The target is a glutaredoxin-like protein from Saccharomycetales, and the sequence shown may be one domain of it: MRISQYLLKSVTFYTRPQCGLCGTAKTNLMAAGKTVPFDYKEVNIDEPENKEFYDLYAFDVPVMKFEDGSSEKIVMHRITTEQAIETLNSL
The starting binder is a nanobody, numbered here straight along its chain: QVKLEESGGGSVQTGGSLRLTCAASGRTEDIYVMGWFRQAPGKEREFVSGIVWSNGITGYADSVKGRFTISRDNAKNTVDLQMNSLKPEDTAIYYCAANTRSSGRPLAEYFQYWGQGTQVTVSS

Here is the predicted structure of the unmutated complex.
């Protein structure tokens, strides 16, 4: 049993106000949370304090960063609920 | 292949406005981002603005935010850069560029197709 991995799972959702794909991706991601719980963080990359993420992801939103404290995986543009569950479980 | 052709460059006084247009032809369905770079004498080519072709998401360099506006016309396969409140520091050759991959950053190495460039000169 790997309690520490389960307790440390998080997803950071990088978004912008002008993001047509972000609504659907967020809905699918949150549905996956009903199967595999995670801590959710949302980052608006248009805010001045988030410039480093703007420089990385401005054209590619939404960007979803899955983490468990030692591993990370990044998914861009679109995600299905099944893909989100699979990604969470593969950490 | 994608071909890019710029127009609209010229000379203007400080505080003036110019509008650049880039027309794309060829395999325009392959375009992910269209945008503008510029190169001043003795400097490296730098990102100015870009727009995601399919959904209209925009990006701007800090030095032009609030003064420049990028827009697209997918029916005409064109991208416009409206440049307002021009400063002498905006003087450069402006290049239209296209990124034809599925992701990328606002850096020249992520753009595969380039126009010939159009001169913008802003006098004091």
């Amino acid at each position: 049993m790997r309690i520490s991995q389960y307790l440390l799972k998080s997803v950071t959702f990088y978004t912008r106000p002008q993001c047509g794909l972000c609504g659907t991706a967020k809905t699918n991601l949150m549905a996956a949370g009903k199967t595999v719980p995670f801590d959710y963080k949302e980052v608006n990359i248009d805010e001045p304090e988030n410039k480093e993420f703007y420089d990385l992801y401005a054209f590619d939103v939404p960007v979803m960063k899955f983490e468990d404290g030692s591993s990370e995986k990044i998914v861009m543009h679109r995600i299905t609920t099944e893909q989100a569950i699979e990604t969470l479980n593969s950490l | 292949q994608v071909k890019l052709e710029e127009s609209g460059g010229g000379s203007v006084q400080t505080g003036g406005s110019l509008r650049l247009t880039c027309a794309a032809s060829g395999r325009t369905e392959d375009i992910y981002v269209m945008g503008w770079f510029r190169q001043a004498p003795g400097k490296e080519r730098e990102f100015v603005s870009g727009i995601v072709w399919s959904n209209g998401i925009t990006g701007y360099a800090d030095s032009v935010k609030g003064r420049f506006t990028i827009s697209r016309d997918n029916a005409k396969n064109t991208v416009d850069l409206q440049m307002n409140s021009l400063k002498p520091e905006d003087t450069a050759i402006y290049y239209c560029a296209a990124n034809t991959r599925s992701s990328g950053r606002p850096l020249a190495e992520y753009f595969q197709y380039w126009g010939q460039g159009t001169q913008v000169t802003v006098s004091s």
Every structure and every binding outcome I describe is a computer's prediction, not a laboratory measurement.

The first mutant carries four edits to the starting binder: Val33Thr in CDR1, Thr58Leu in CDR2, and Ser102Leu and Arg105Lys in CDR3. It is a far poorer predicted binder than the reference, which is still the starting design. In the reference, Val33 packs against target Phe59, a loop residue, and the backbone of Thr58 hydrogen-bonds to target Arg16. Ser102 only grazes target Asp60 and His77, while Arg105 lies against target Leu56. With the edits in, the model can't place the binder dependably, so the new contacts are unknown. The added bulk of leucine at 102 may contribute, but four edits moved together and none can be singled out.

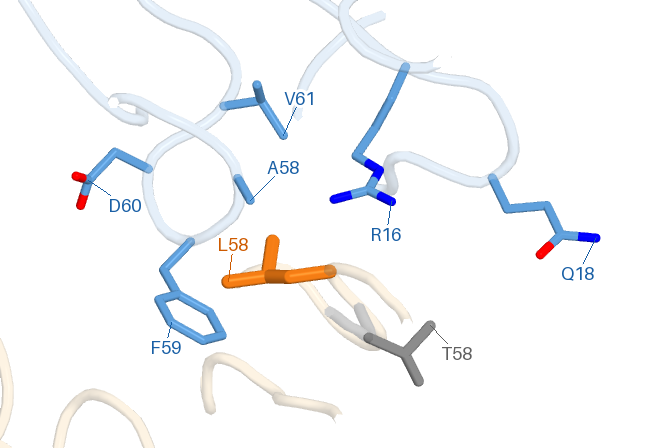
Thr58Leu in close-up, with the old side chain in gray, the new one in orange and target residues in blue, among them Arg16, Gln18 and Phe59. Only one of the repeated predictions is pictured each time, with dashes for its possible hydrogen bonds; the text follows the consensus of the predictions, so the two can differ.

The next mutant goes back to the reference and makes two edits, Val52Arg in CDR2 and Arg105Lys in CDR3. It underperforms the reference in silico by a wide margin. Val52 packs on target Phe59, and Arg105 on target Leu56. Neither replacement gets a placement we can trust. Lysine at 105 keeps the positive charge, whereas arginine at 52 puts a charge where a nonpolar side chain met an aromatic ring. My inference is that such a charge needs polar partners, and none can be confirmed here.

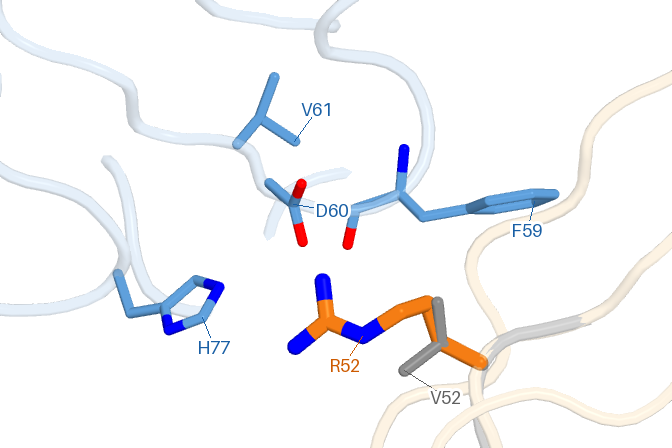
Val52Arg, with the variant laid onto the earlier design's pose, near target Phe59, Asp60, Val61 and His77.

Now four edits to the same reference: Glu29Asp in CDR1, Val52Ile in CDR2, and Pro106Thr and Tyr110Glu in CDR3. Binding is predicted to weaken greatly. Before the change, Val52 and Pro106 both pack on target Phe59, while Glu29 and Tyr110 have no lasting contact with the target. Afterwards the modelled position is too uncertain to read. Threonine is more polar than proline, so it may suit the face of Phe59 less well. That is only one candidate among four edits.

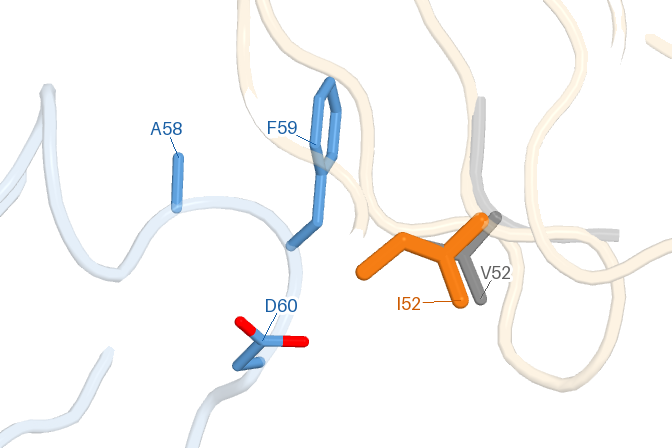
Val52Ile, with the variant laid onto the earlier design's pose, near target Ala58, Phe59 and Asp60.

The following mutant pairs Val52Arg with Ser54Ala, both in CDR2. It too falls far below the reference in predicted binding. Val52 is the residue that packs on target Phe59; Ser54 makes no firm contact. Again the model offers no reliable arrangement, so we can't say where Arg52 would point. An unpartnered charge at 52 remains a possible reason. The contacts say nothing about a cost from Ser54Ala.

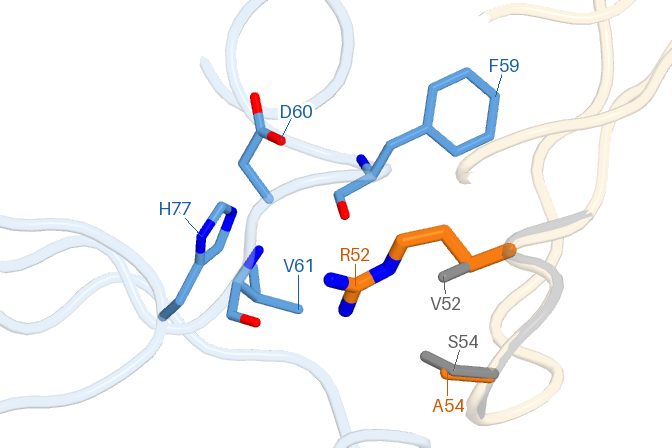
Val52Arg and Ser54Ala, with the variant laid onto the earlier design's pose, near target Phe59, Asp60, Val61 and His77.

Next come Ile31Thr in CDR1 and Ser102Gly in CDR3. This mutant is a much poorer predicted binder. That is awkward to explain: Ile31 has no steady contact with the target, and Ser102 merely brushes target Asp60 and His77. Both replacements are modelled without a dependable placement. The contacts don't account for so large a fall, and I'd leave it there. The starting design is still the reference.

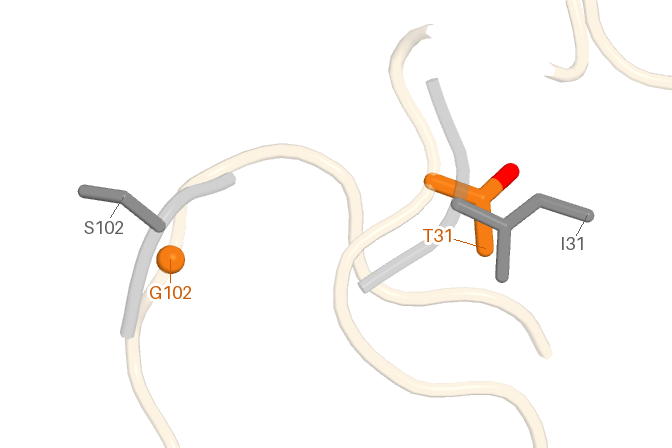
Ser102Gly and Ile31Thr in close-up, where no target residue is close enough to be drawn.

Three edits now: Val33Ile in CDR1, with Asn99Leu and Pro106Thr in CDR3. The mutant is predicted to bind far more weakly than the reference. Val33 and Pro106 both pack on target Phe59, and Asn99 touches nothing steadily. The new interface can't be read with confidence. Isoleucine is larger than valine, so it may crowd a spot that valine already fills. Still, Pro106Thr alters the same patch, and the two effects can't be separated.

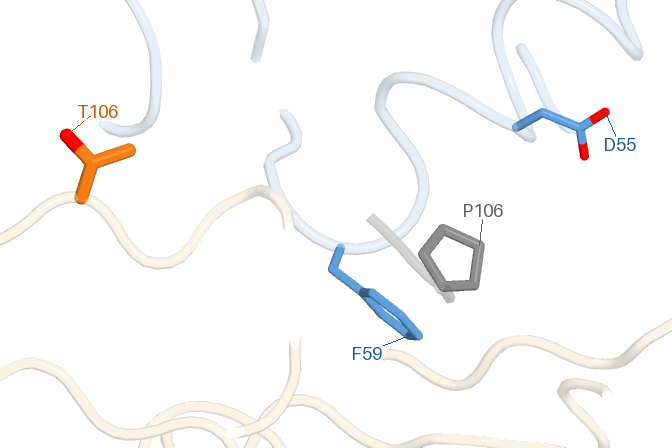
Pro106Thr, with the variant laid onto the earlier design's pose, near target Asp55 and Phe59.

The next mutant has Ile57Gln and Gly59Met in CDR2, and Gly104Met and Arg105Ile in CDR3. In silico, the reference outperforms it by a large margin. Ile57 skims target Arg16, Gln18, Ala58 and Val61, and Gly59 skims target Tyr54 and Phe59. The firmer contacts are in CDR3, where the backbone of Gly104 hydrogen-bonds to target Asp60 and Arg105 packs on target Leu56. None of the four can be placed reliably after the change. Glycine has no side chain, so the bulk of methionine at 104 may disturb that close approach.

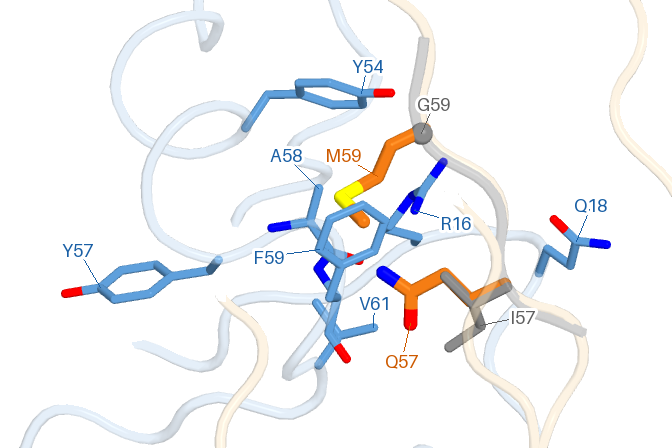
Ile57Gln and Gly59Met, with the variant laid onto the earlier design's pose, near target residues including Arg16, Gln18, Tyr54 and Phe59.

Then Thr58Lys in CDR2, with Ser102Gly and Pro106Thr in CDR3. Predicted binding drops sharply. In the reference, the backbone of Thr58 hydrogen-bonds to target Arg16, Ser102 grazes Asp60 and His77, and Pro106 packs on Phe59. The mutant has no pose solid enough to show what replaces these. Lysine brings a positive charge close to the positive Arg16, and like charges repel, which may be part of the problem. The other two edits could matter as well.

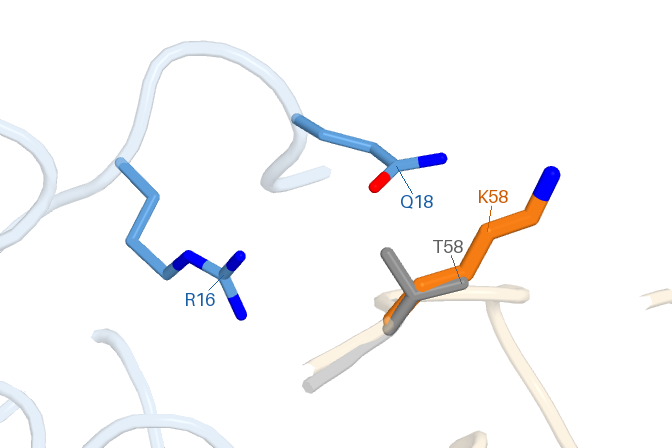
Thr58Lys, with the variant laid onto the earlier design's pose, near target Arg16 and Gln18.

Now take Ile31Thr in CDR1 together with Ile51Gln, Ser54Ala and Ile57Leu in CDR2. This mutant is a better predicted binder than the reference, and all four edits carry forward. Residues 31 and 54 have no firm contact before or after, and residue 51 brushes target Phe59 either way. The visible change is at 57: isoleucine only skimmed the target, while leucine packs on target Arg16, Gln18 and Phe59. Leucine is the same size but differently branched, so its shape may suit this surface better. The gain still belongs to the group, because no edit was tried alone.

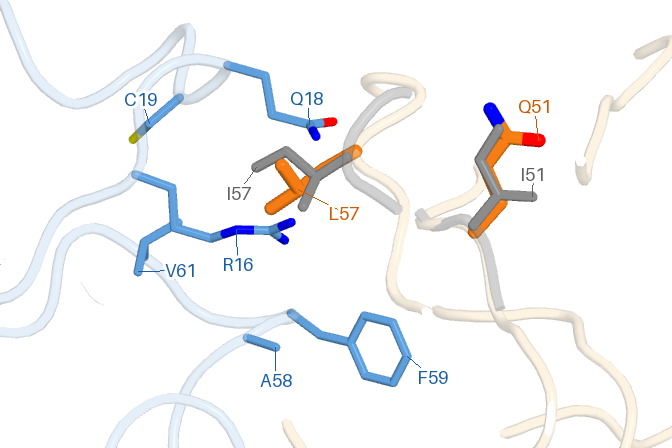
Ile57Leu and Ile51Gln in close-up, near target residues including Arg16, Gln18, Phe59 and Val61.

On this new reference, the next mutant makes Val52Leu and Thr58Leu in CDR2, and Ser102Asn and Ser103Glu in CDR3. It is predicted to bind far less well. Val52 packs on target Phe59. Thr58 now uses its backbone to hydrogen-bond to target Arg16 and Gln18, and its side chain also bonds to Gln18. Ser102 and Ser103 lightly touch the area around Asp60 and His77, with Ser103 reaching Met76 too. No trustworthy placement survives the edits. Leucine's side chain can't form a hydrogen bond, so losing threonine's link to Gln18 is one plausible cost.

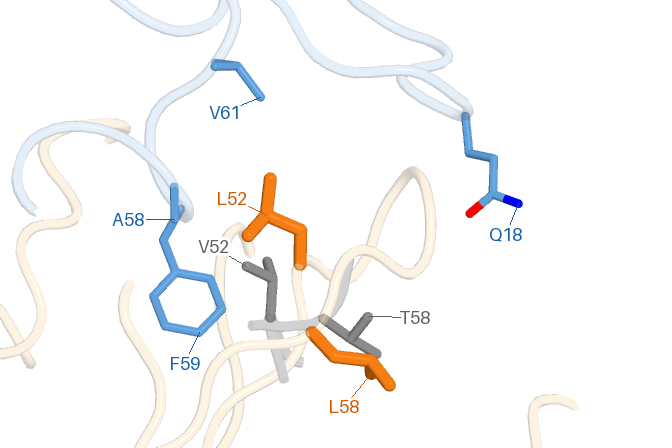
Thr58Leu and Val52Leu in close-up, near target Gln18, Ala58, Phe59 and Val61.

The following mutant has Leu57Ile in CDR2, then Asn99Leu, Arg101Phe and Pro106Thr in CDR3. It lands far below the reference in silico. Leu57 packs on target Arg16, Gln18 and Phe59, and Pro106 packs on Phe59; Asn99 and Arg101 have no steady contact. The model leaves the new contacts unresolved. Isoleucine at 57 was already present in the starting design, which trailed this reference by less, so Leu57Ile alone probably doesn't explain the whole fall.

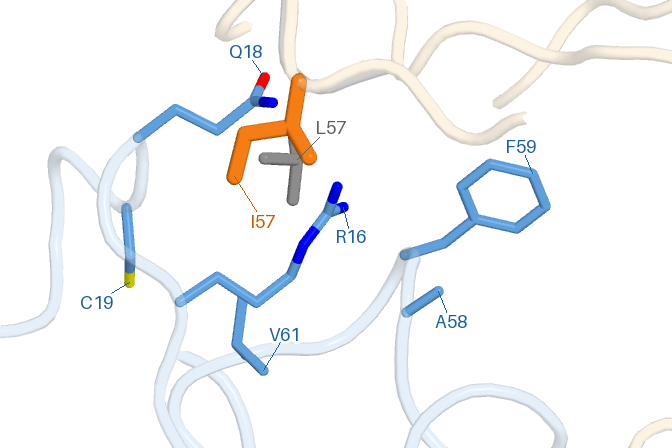
Leu57Ile, with the variant laid onto the earlier design's pose, near target residues including Arg16, Gln18, Cys19 and Phe59.

Leu57Ile returns in the next mutant, this time with Ser102Arg and Pro106Arg in CDR3. Binding is predicted to be much weaker. Leu57 gives up its packing role on Arg16, Gln18 and Phe59, Ser102 its light touch on Asp60 and His77, and Pro106 its packing on Phe59. What takes their place can't be modelled with confidence. At 106, a charged side chain replaces a nonpolar one facing an aromatic residue, a likely mismatch. The reference is unchanged.

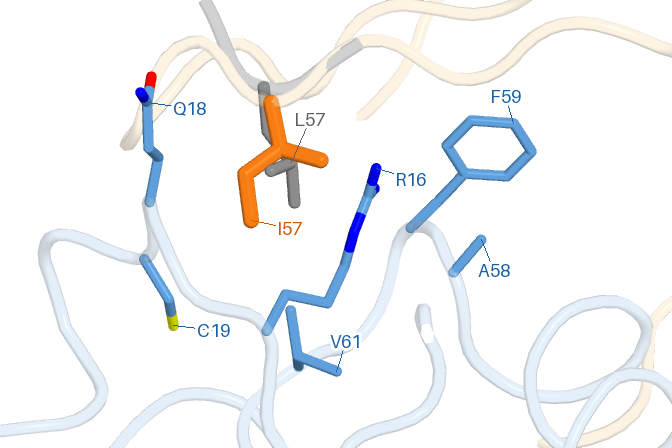
Leu57Ile in close-up, near target residues including Arg16, Gln18, Cys19 and Phe59.

Two aromatic edits come next, Tyr32Trp in CDR1 and Leu57Tyr in CDR2. The mutant is a far poorer predicted binder. The side chain of Tyr32 hydrogen-bonds to the backbone of target Phe59 and to target Asp60 and His77, while Leu57 packs on Arg16, Gln18 and Phe59. Both new residues lack a dependable position. Tryptophan stays aromatic but has no hydroxyl, so it may not replace tyrosine's polar contacts. The larger tyrosine at 57 may be at fault instead.

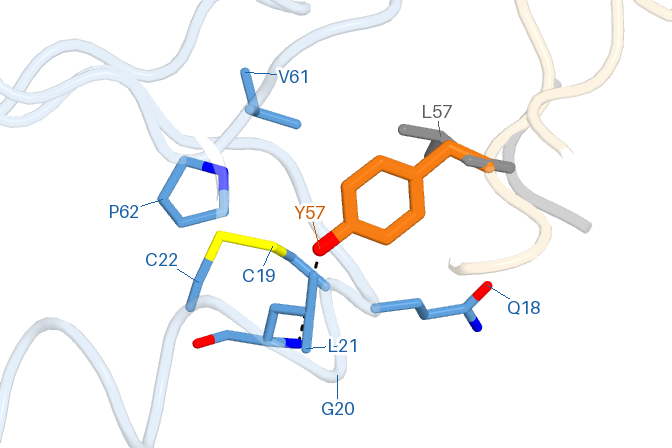
Leu57Tyr in close-up, near target residues including Gln18, Cys19, Gly20 and Leu21.

The next mutant combines Gly50Pro, Val52Leu and Leu57Phe in CDR2 with Gly104Asn in CDR3. It underperforms the reference heavily in silico. Gly50 just grazes target Phe59, Val52 packs on it, and Leu57 packs on Arg16, Gln18 and Phe59. The backbone of Gly104 hydrogen-bonds to target Asp60. After the edits, the binder's position is too doubtful to interpret. Phenylalanine is bulkier than leucine and may not fit at 57, although any of the four could be responsible.

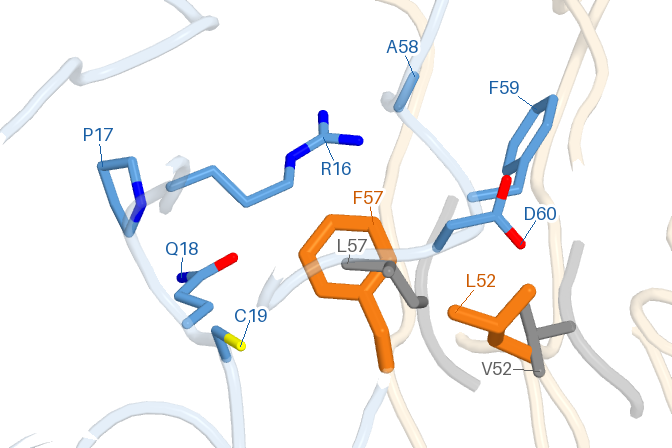
Leu57Phe and Val52Leu in close-up, near target residues including Arg16, Gln18, Cys19 and Phe59.

Gly104Phe and Pro106Val, both in CDR3, make up the next mutant. Its predicted binding is far weaker than the reference's. Gly104 offers its backbone to target Asp60, and Pro106 packs on target Phe59. Neither contact can be confirmed afterwards. Valine at 106 is still nonpolar, so polarity is not the issue there; the large ring added at 104 is the more obvious suspect, though nothing isolates it.

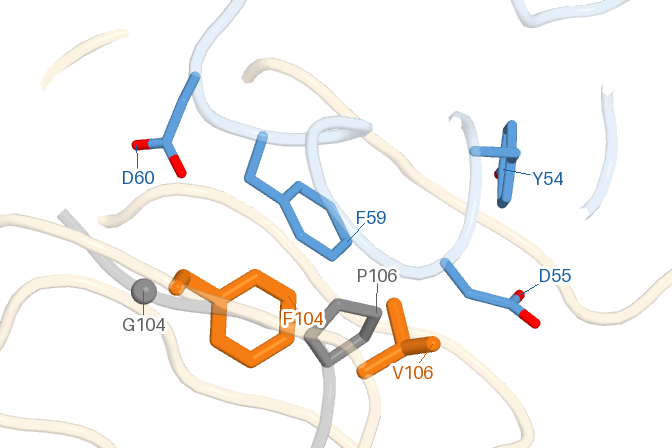
Gly104Phe and Pro106Val in close-up, near target Tyr54, Asp55, Phe59 and Asp60.

Back in CDR2, a mutant makes Val52Arg and Asn55Asp. It outperforms the reference in silico, and both edits are kept. Val52 had packed on target Phe59. Arg52 still does, adds packing on target Leu21, and its side chain hydrogen-bonds to the backbone of Phe59 and Val61. Asn55 had no steady contact; Asp55 packs on target Gly20 and hydrogen-bonds to the backbone of Gly20 and Leu21. Elsewhere, Tyr32 now packs on His77, and Leu57 trades Phe59 for Cys19. The likely reason is that both charged side chains find polar partners. Val52Arg fared badly in other company, so the credit stays with the pair.

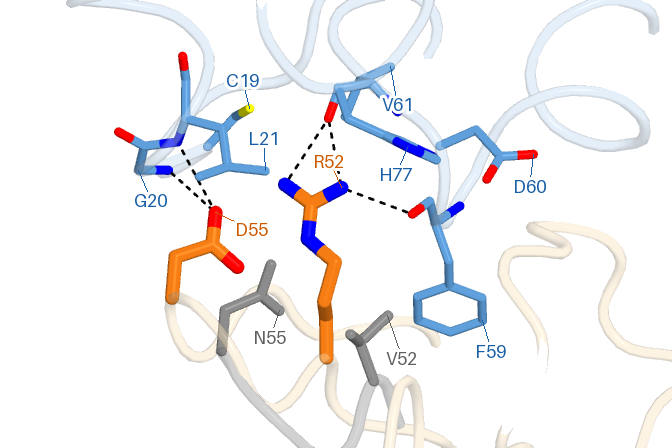
Val52Arg and Asn55Asp in close-up, near target residues including Gly20, Leu21, Phe59 and Val61.

With those edits in the reference, the next mutant tries Leu57Pro and Thr58Val, neighbors in CDR2. It is predicted to bind far worse. Here the new contacts can be read. Leu57 packed on target Arg16 and Cys19, but Pro57 only skims Phe59 and Val61. Residue 58 keeps its backbone hydrogen bond to Arg16. Nearby, Arg52 loses its packing on Leu21, and the binder's Asp55 loses both its packing on Gly20 and its hydrogen bond to that residue's backbone. There are gains too: binder Asp55 forms a salt bridge with target Arg78, Gly104 bonds backbone to backbone with target Ala58, and Pro106 packs on target Asp55. Proline is smaller than leucine, which may explain the thinner packing at 57.

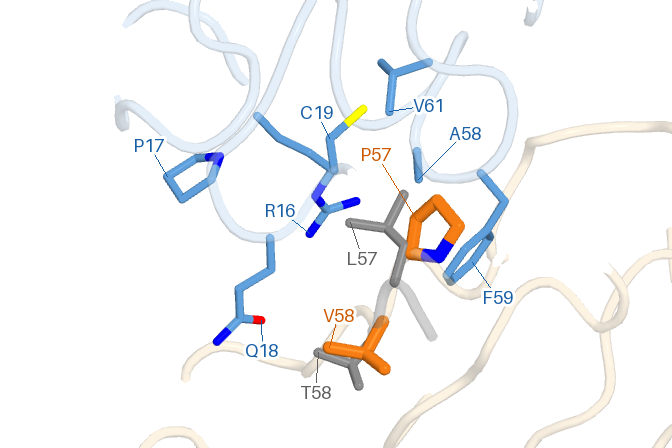
Leu57Pro and Thr58Val in close-up, near target residues including Arg16, Gln18, Cys19 and Phe59.

The next mutant makes three CDR3 edits: Ser102Gly, Arg105Lys and Gln112Asp. It is a better predicted binder than the reference, and all three are retained. At the edited positions little changes. Gly102 brushes Asp60 and His77 just as serine did, Lys105 touches Leu56 and Asp60 where arginine touched Asp55 and Leu56, and residue 112 has no firm contact either way. The larger shifts are nearby: Leu107 bonds backbone to backbone with target Asp55 and packs on Phe59, and Tyr110 also packs on Phe59. Tyr32 loses its hydrogen bond to the Phe59 backbone. Fuller nonpolar and aromatic cover of Phe59 may explain the gain, but the contacts don't show how the edits bring it about.

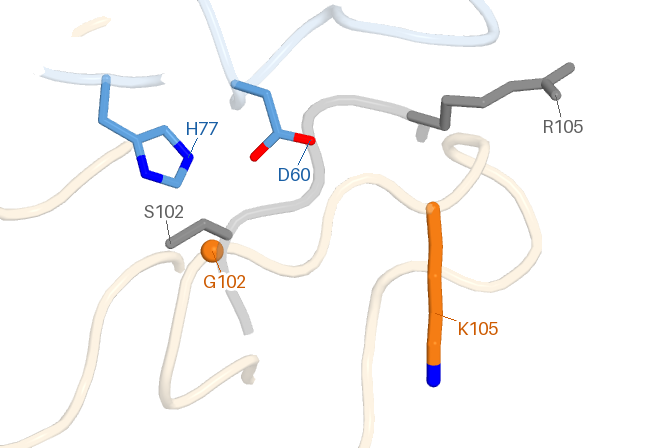
Arg105Lys and Ser102Gly, with the old binder laid onto the new pose, near target Asp60 and His77.

That mutant is the overall best, predicted to bind far better than the starting design, with a confidently modelled interface: QVKLEESGGGSVQTGGSLRLTCAASGRTEDTYVMGWFRQAPGKEREFVSGQRWADGLTGYADSVKGRFTISRDNAKNTVDLQMNSLKPEDTAIYYCAANTRGSGKPLAEYFDYWGQGTQVTVSS

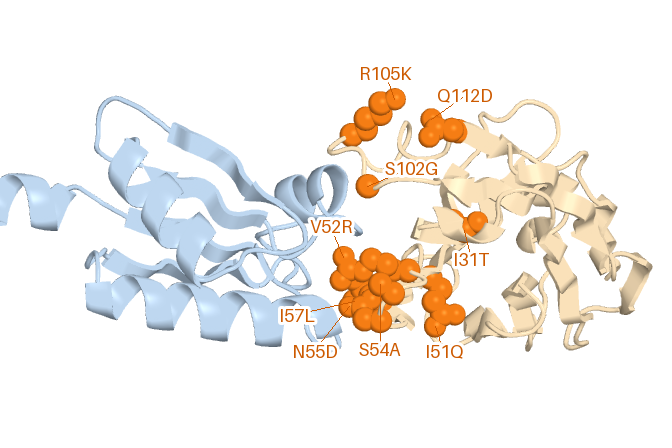
The whole final complex, with the target in pale blue, the binder in pale orange, and the side chains that differ from the start as orange spheres.

So what does this target want from a binder? The predictions favor building around target Phe59, with nonpolar or aromatic side chains against it. In the final model Val33, Phe47, Leu107 and Tyr110 do that work, and Tyr110 also hydrogen-bonds to Asp60. Both replacements of Val33 came with large losses, though always in company.

In CDR2, the predictions favor arginine at 52 and aspartate at 55 together, each reaching target backbone. Arginine at 52 without Asp55 failed twice, but in an earlier background and beside other edits, so the dependence is suggested rather than shown. Leucine suits 57, where it packs on Arg16 and Cys19; glutamine, isoleucine, tyrosine, phenylalanine and proline all appeared in mutants that did worse. Keep threonine at 58, whose backbone bonds to Arg16: leucine, lysine and valine never came out ahead.

In CDR3, keep glycine at 104, where the backbone meets Asp60. Methionine, asparagine and phenylalanine all add bulk there, and every mutant carrying one fell far behind. Replacing Pro106 is also best avoided, whether with threonine, arginine or valine, although its packing on Phe59 is not among the final design's main contacts.

Last, be slow to condemn an edit for the company it kept. Ile31Thr, Ser54Ala, Val52Arg, Ser102Gly and Arg105Lys each appear in mutants that fell badly, and each is in the final design.